The target was a RelE family toxin of a type II toxin-antitoxin system from Peptostreptococcaceae.

Target sequence: MTERPGEKTSTKCEVELTKYAIEDLENLPDEILDEVETYLDKLEDNMYLGLPLYNRKDYKLKGCRKIYIGDRTYRIVYQVIQEKVYVTEIGEVQEEVANIARVVSIGLRENKIAYKNAHERIAASKVDEADNKDE

Starting nanobody, numbered sequentially along its chain: EVQLVESGGGTVQPGGSLRLSCEVSGTISRYYVHGWDRQAPGKQRELVATIGSRGSTDYADSVKGRFAISRDKDKNTVYLEMNNLKPEDTAVYYCDVRELNFEKRRVDRSWGQGTQVTVSS

Modelled complex:
């Protein structure tokens, strides 16, 4: 995107891992864990580091990105989240944007495993908003 | 080292409510997730709810809509509000944290001692 202003070229973000992403890491080889650490540090400096993902018939991942690791054997899948937050400064409310990269899956590339896991995990997190009414 | 101390358990009637608290002390890694697990007698431990460092939450299907996890960063305390309690919610509830420890190349898990919740008429 060639029209990003200098203020919108800030790519720094806070990196958050879901419980699923942490669980994915428990069984990875040591060298893959080293790469994950490296790429999480880079991701903090550039939330657009990964390649964009899209909605497909089998999974809906628009707004997510992927990073290949382990000589392209594994993928890190993360959501790009930009939240409006309101802060008070000298008696005035100011609008700021919080940039978050939320890692939802780290898994094997083959058979789209990381993508399907990310899709299911994101869907599970959002669907409960509709059915929370009780007596 | 992270230390977790649960409180707020007790006995309630079906339909009642409880609020569990987990006081967190010590140094936590840069990447972590807080959570609550529970274990009923004779059953396997199950994950109940989690909250990430930026406040993202996730719940087991059995408690969705009834339980709410939250965190007060100023008090370094994680809460589990439990509403519309049922007899099947009877269990020991454990506060936990999962941390990435890249230096040791592992995920560290810490638990509290647990607090008993009993739902009976």

All structures, and all gains or losses in binding, were computed rather than measured.

## Trial 1: Positions 31 and 98

Relative to the starting nanobody, which served as the first reference, Tyr31 to Lys in CDR1 and Arg98 to Thr in CDR3 made an equivalent predicted binder. Tyr31 had rested against the target's Val15, Leu17 and Leu40. Lysine kept the Leu17 contact, hydrogen-bonded to the Val15 backbone and formed a salt bridge with Glu44. Thr98 settled against the target's Lys19 and Ile22, whereas arginine had made little contact. New polar interactions may have offset the lost ring, but neither substitution was kept.

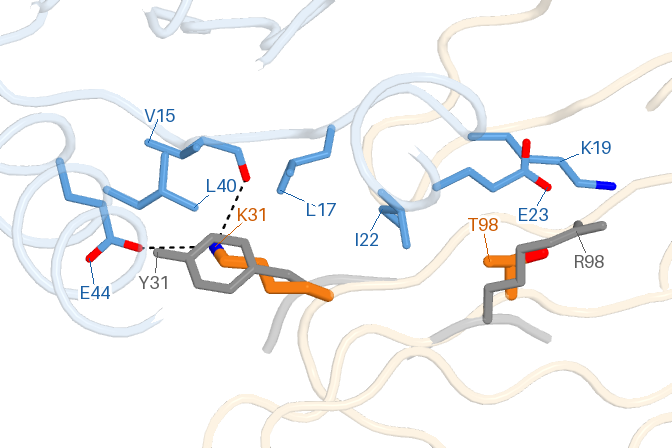
Tyr31 to Lys and Arg98 to Thr, with old side chains in gray, new ones in orange, and target residues including Val15, Leu17, Ile22 and Glu44 in blue. These views use one predicted model apiece and draw its polar contacts as dashes; the text counts only contacts that most of the models share.

## Trial 2: Position 31

The Tyr31 to Ile variant's predicted affinity sank far below the reference, and tyrosine stayed. The complex could not be modelled reliably, so there were no new contacts to examine. Hydrophobicity alone apparently did not satisfy the target's Val15, Leu17 and Leu40. Isoleucine, short and branched near the backbone, may have lacked the reach of tyrosine or lysine.

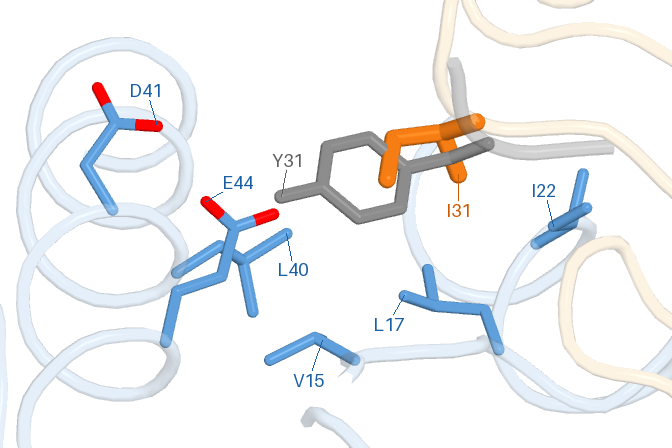
Tyr31 to Ile, with target residues including Val15, Leu17 and Leu40.

## Trial 3: Position 107

Val107 to Asn in CDR3 left computed binding as it was and was not adopted. Like valine, asparagine lay against the target's Ile22 and Glu26, and it added a hydrogen bond to the Ile22 backbone. That bond may only have repaid the cost of removing water from the amide.

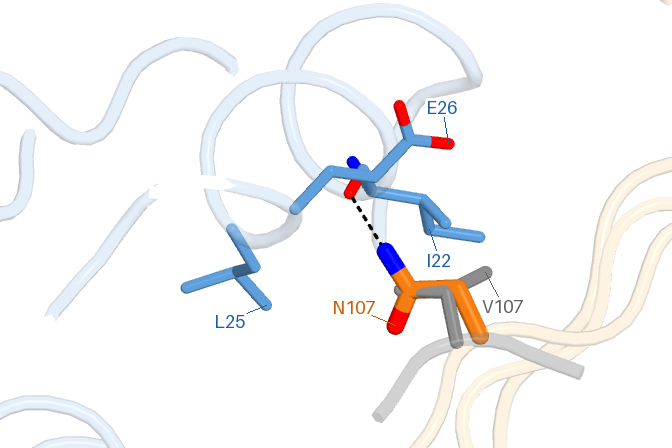
Val107 to Asn beside the target's Ile22, Leu25 and Glu26.

## Trial 4: Position 58

With Asp58 to Glu introduced in CDR2, the modelled affinity held steady. Aspartate had leaned on the target's Tyr20 and hydrogen-bonded to it, while the longer glutamate only grazed Tyr20 and Ser125. Elsewhere, the binder's Tyr31 gained a hydrogen bond to target Glu44. The aspartate's contacts therefore seemed either modest in value or easily offset, and the reference was unchanged.

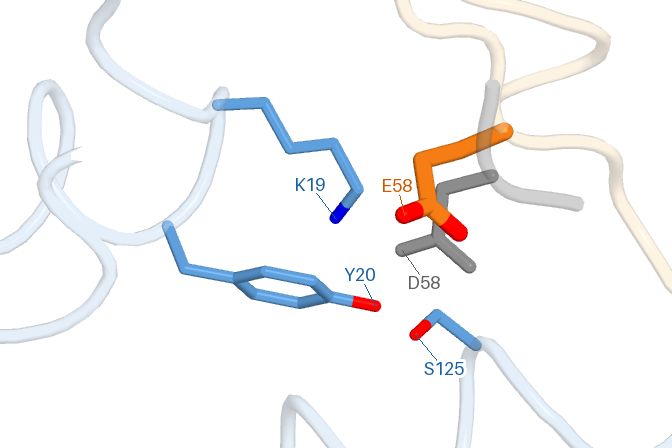
Asp58 to Glu near the target's Lys19, Tyr20 and Ser125.

## Trial 5: Positions 98 and 109

Arg98 to Lys and Arg109 to Ala, both in CDR3, gave a binder predicted to match the reference. Alanine gave up the salt bridge from Arg109 to the target's Glu26 and found no lasting contact. Lys98, however, paired with the target's Glu23 and Glu26. One positive side chain appeared to cover for another along this acidic stretch of helix. Both arginines were retained.

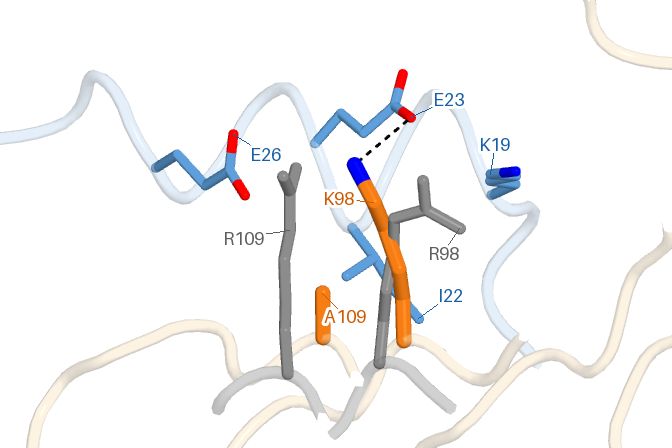
Arg98 to Lys and Arg109 to Ala, with the target's Lys19, Ile22, Glu23 and Glu26.

## Trial 6: Position 105

The expected affinity of the Arg105 to Asn variant stayed level with the reference, which remained in place. Asparagine preserved this CDR3 position's contact with the target's Asp30 and Leu33 but lost the salt bridge to Asp34. That ion pair seemed dispensable, as is common when water competes for the charges.

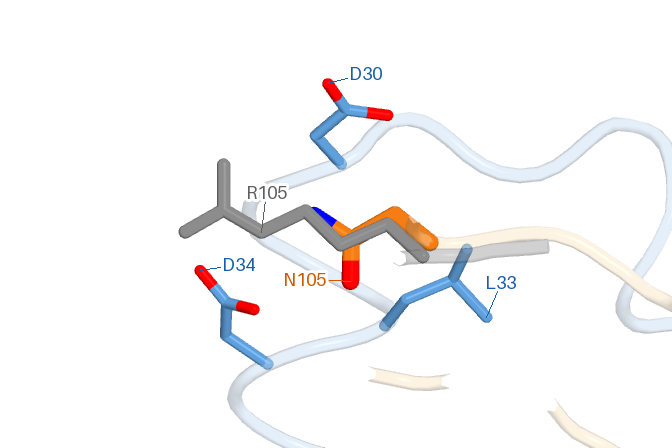
Arg105 to Asn beside the target's Asp30, Leu33 and Asp34.

## Trial 7: Positions 52 and 105

Gly52 to Tyr in CDR2, together with Arg105 to Asp, greatly weakened predicted binding, and both were discarded. No dependable model of the complex emerged. Gly52 had just brushed the target's Glu16, so there may have been no room for a ring. Asp105 would also have brought a negative charge near the target's Asp30 and Asp34. Crowding, repulsion or both could have been responsible.

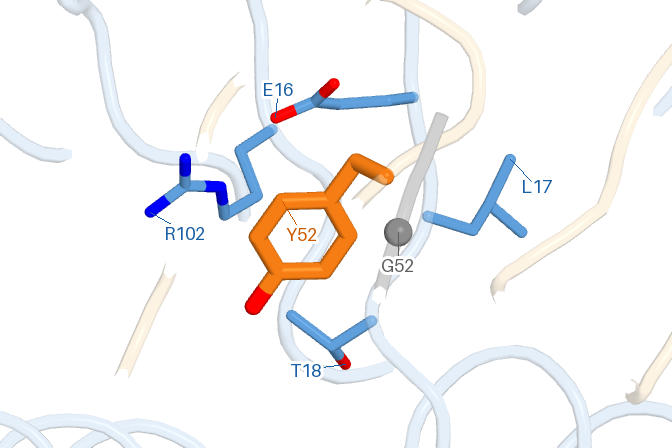
Gly52 to Tyr, with the target's Glu16, Leu17, Thr18 and Arg102.

## Trial 8: Positions 31 and 98

With Tyr31 to His and Arg98 to Lys introduced, computed affinity fell, and the pair was dropped. Histidine still touched the target's Leu17 and Leu40 but no longer reached Val15, while Lys98 formed a salt bridge with target Glu23. Since Lys98 had been tolerated in trial 5, the smaller ring was the likelier cause, although neither substitution was tested alone.

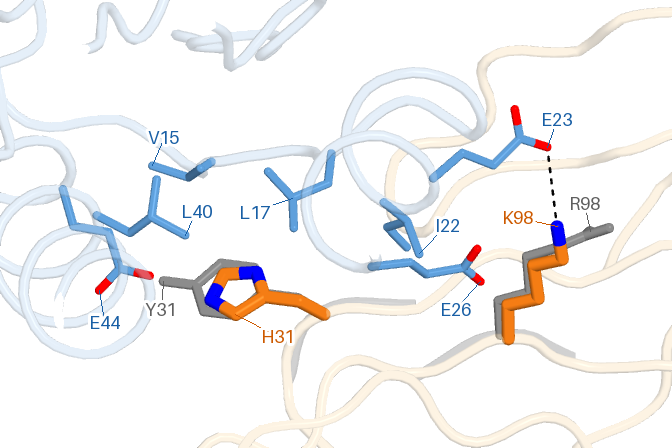
Tyr31 to His and Arg98 to Lys, with target residues including Val15, Leu17, Glu23 and Leu40.

## Trial 9: Position 53

Relative to the reference, Ser53 to Gln in CDR2 made an equivalent binder in the predictions. Both residues only skimmed the target's Val15 and Glu16. The longer side chain apparently found nothing more to engage, and serine stayed.

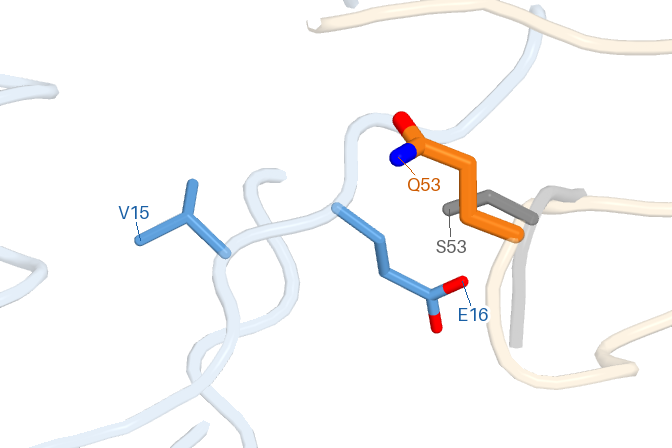
Ser53 to Gln near the target's Val15 and Glu16.

## Trial 10: Positions 58 and 102

For the variant combining Asp58 to Ile in CDR2 with Phe102 to Thr in CDR3, predicted affinity rose above the reference. Isoleucine gave up the hydrogen bond to the target's Tyr20 but lay against both Tyr20 and Lys19, whose ring and hydrocarbon stem can suit a nonpolar neighbour.

Phe102 had covered the target's Val36, Glu37 and Leu40, whereas threonine touched Asp34 and Glu37 and hydrogen-bonded to the latter. The binder's Tyr31 also gained hydrogen bonds to target Asp41 and the backbone of Leu40 and Asp41, while its Ser56 lost one to target Glu16. The gain could not be assigned to either substitution alone, and both passed into the new reference.

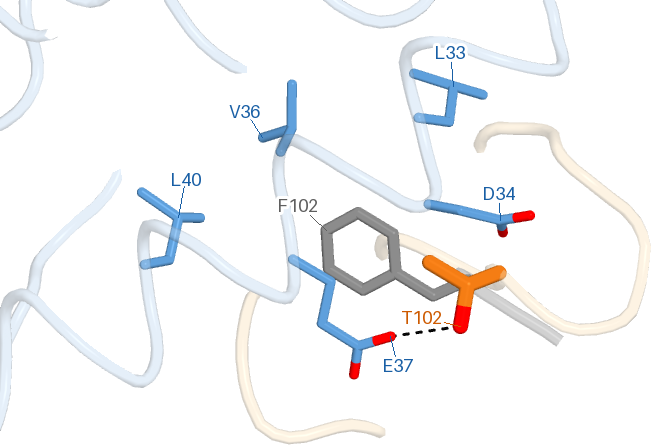
Phe102 to Thr, with target residues including Asp34, Val36, Glu37 and Leu40.

## Trial 11: Position 54

Arg54 to Leu in CDR2 strengthened modelled binding and was added to the reference. Arginine had lain across the target's strand residues Glu14, Glu16 and Ile100, forming a salt bridge with Glu14. Leucine lost that bridge but kept the same neighbours and the backbone hydrogen bond to Glu16. Despite its acidic residues, this patch seemed to reward nonpolar contact, which leucine could supply with less flexibility and no charge to desolvate.

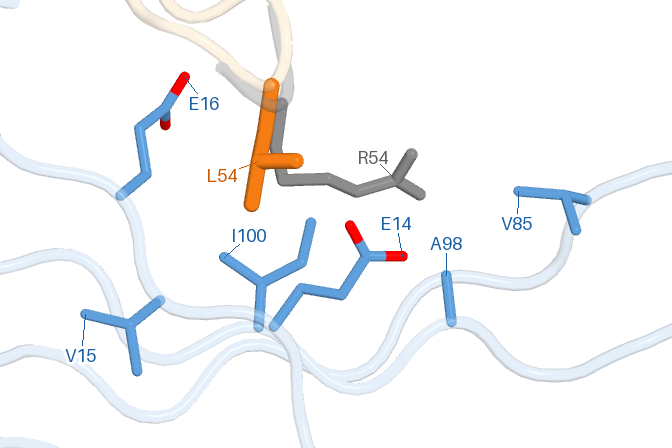
Arg54 to Leu, with target residues including Glu14, Glu16 and Ile100.

## Trial 12: Position 107

With Val107 to His introduced, predicted affinity fell steeply, and valine was kept. In the reference, valine nestled against the target's Ile22, Leu25 and Glu26, whereas histidine touched only Glu26. The binder's Leu100 also lost its packing against target Leu33, as did its Arg105 against target Asp34. Because asparagine had been tolerated here earlier, the ring's bulk was a likelier problem than its polarity.

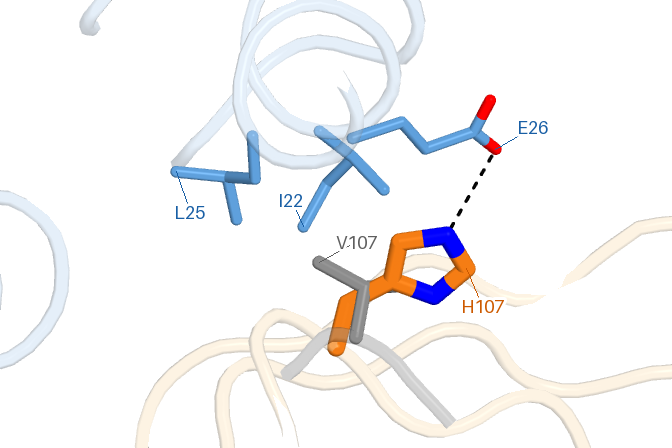
Val107 to His beside the target's Ile22, Leu25 and Glu26.

## Trial 13: Position 33

Relative to the reference, Val33 to Gln in CDR1 made a much poorer predicted binder and was rejected. Valine had sat against the target's Lys19 and Ile22. The variant could not be placed on the target with any certainty, but a longer, polar side chain plausibly fitted badly into this close nonpolar contact.

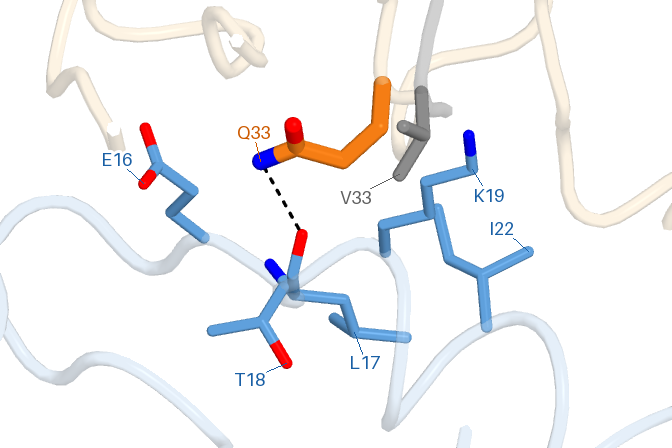
Val33 to Gln, with target residues including Leu17, Lys19 and Ile22.

## Trial 14: Position 100

The Leu100 to Val variant's computed affinity sank below the reference, so leucine stayed. From CDR3, leucine had spanned the target's Leu25, Leu33 and Glu37, while valine reached only Leu25. The binder's Tyr31 also lost a hydrogen bond to target Asp41, and its Arg98 came near the like charge of target Lys19. Valine was probably too short to fill the site.

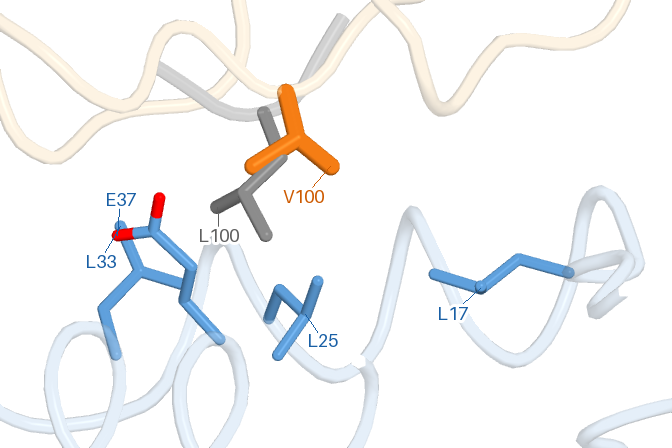
Leu100 to Val among the target's Leu17, Leu25, Leu33 and Glu37.

## Trial 15: Position 56

Ser56 to Asn in CDR2 strengthened predicted binding and was carried forward. Both residues rested against the target's Arg102 and made a backbone hydrogen bond to its Glu16. Serine's additional hydrogen bond to Glu16, present again in this reference, was lost, as was one from the binder's Tyr31 to target Glu44. The contacts did not explain the improvement.

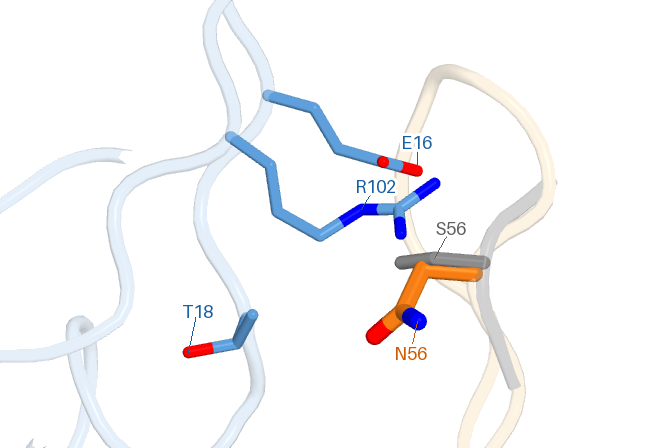
Ser56 to Asn near the target's Glu16, Thr18 and Arg102.

## The resulting design

The best design combined Arg54 to Leu, Ser56 to Asn, Asp58 to Ile and Phe102 to Thr, and it was predicted to bind far better than the starting nanobody.

Final sequence: EVQLVESGGGTVQPGGSLRLSCEVSGTISRYYVHGWDRQAPGKQRELVATIGSLGNTIYADSVKGRFAISRDKDKNTVYLEMNNLKPEDTAVYYCDVRELNTEKRRVDRSWGQGTQVTVSS

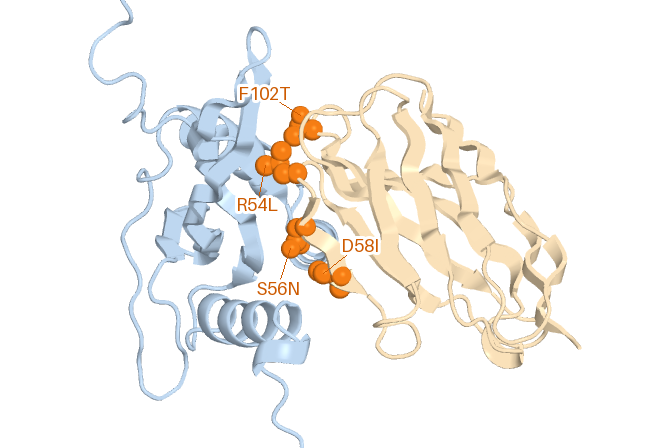
The final complex, with the target in pale blue, the binder in pale orange and the side chains that differ from the start as orange spheres.

The predictions favored well-fitted side chains over the target's Leu17, Ile22, Leu25 and Leu40. On the binder, this meant a long side chain with a polar tip at 31, as in tyrosine, a small nonpolar one at 33, leucine's reach at 100 and a compact residue at 107. In CDR2 they favored leucine at 54 and asparagine at 56, with the loop's backbone hydrogen-bonded to target Glu16. Nonpolar Ile58 and hydrogen-bonding Thr102 were favored as a pair.

Positive binder residues met the target's acidic helices, with Arg30 pairing with Asp41 and Glu44, Arg98 with Glu23, and Arg105 with Asp34. Arg30 was never varied, but the salt bridges from positions 54 and 105 could be given up without predicted cost.

The predictions disfavored isoleucine at binder position 31, a longer polar residue at 33, a shorter one at 100 and a bulky ring at 107. They also disfavored His31 combined with Lys98, and Tyr52 combined with Asp105. Overall, a side chain's size and shape appeared to matter more than any one salt bridge tested.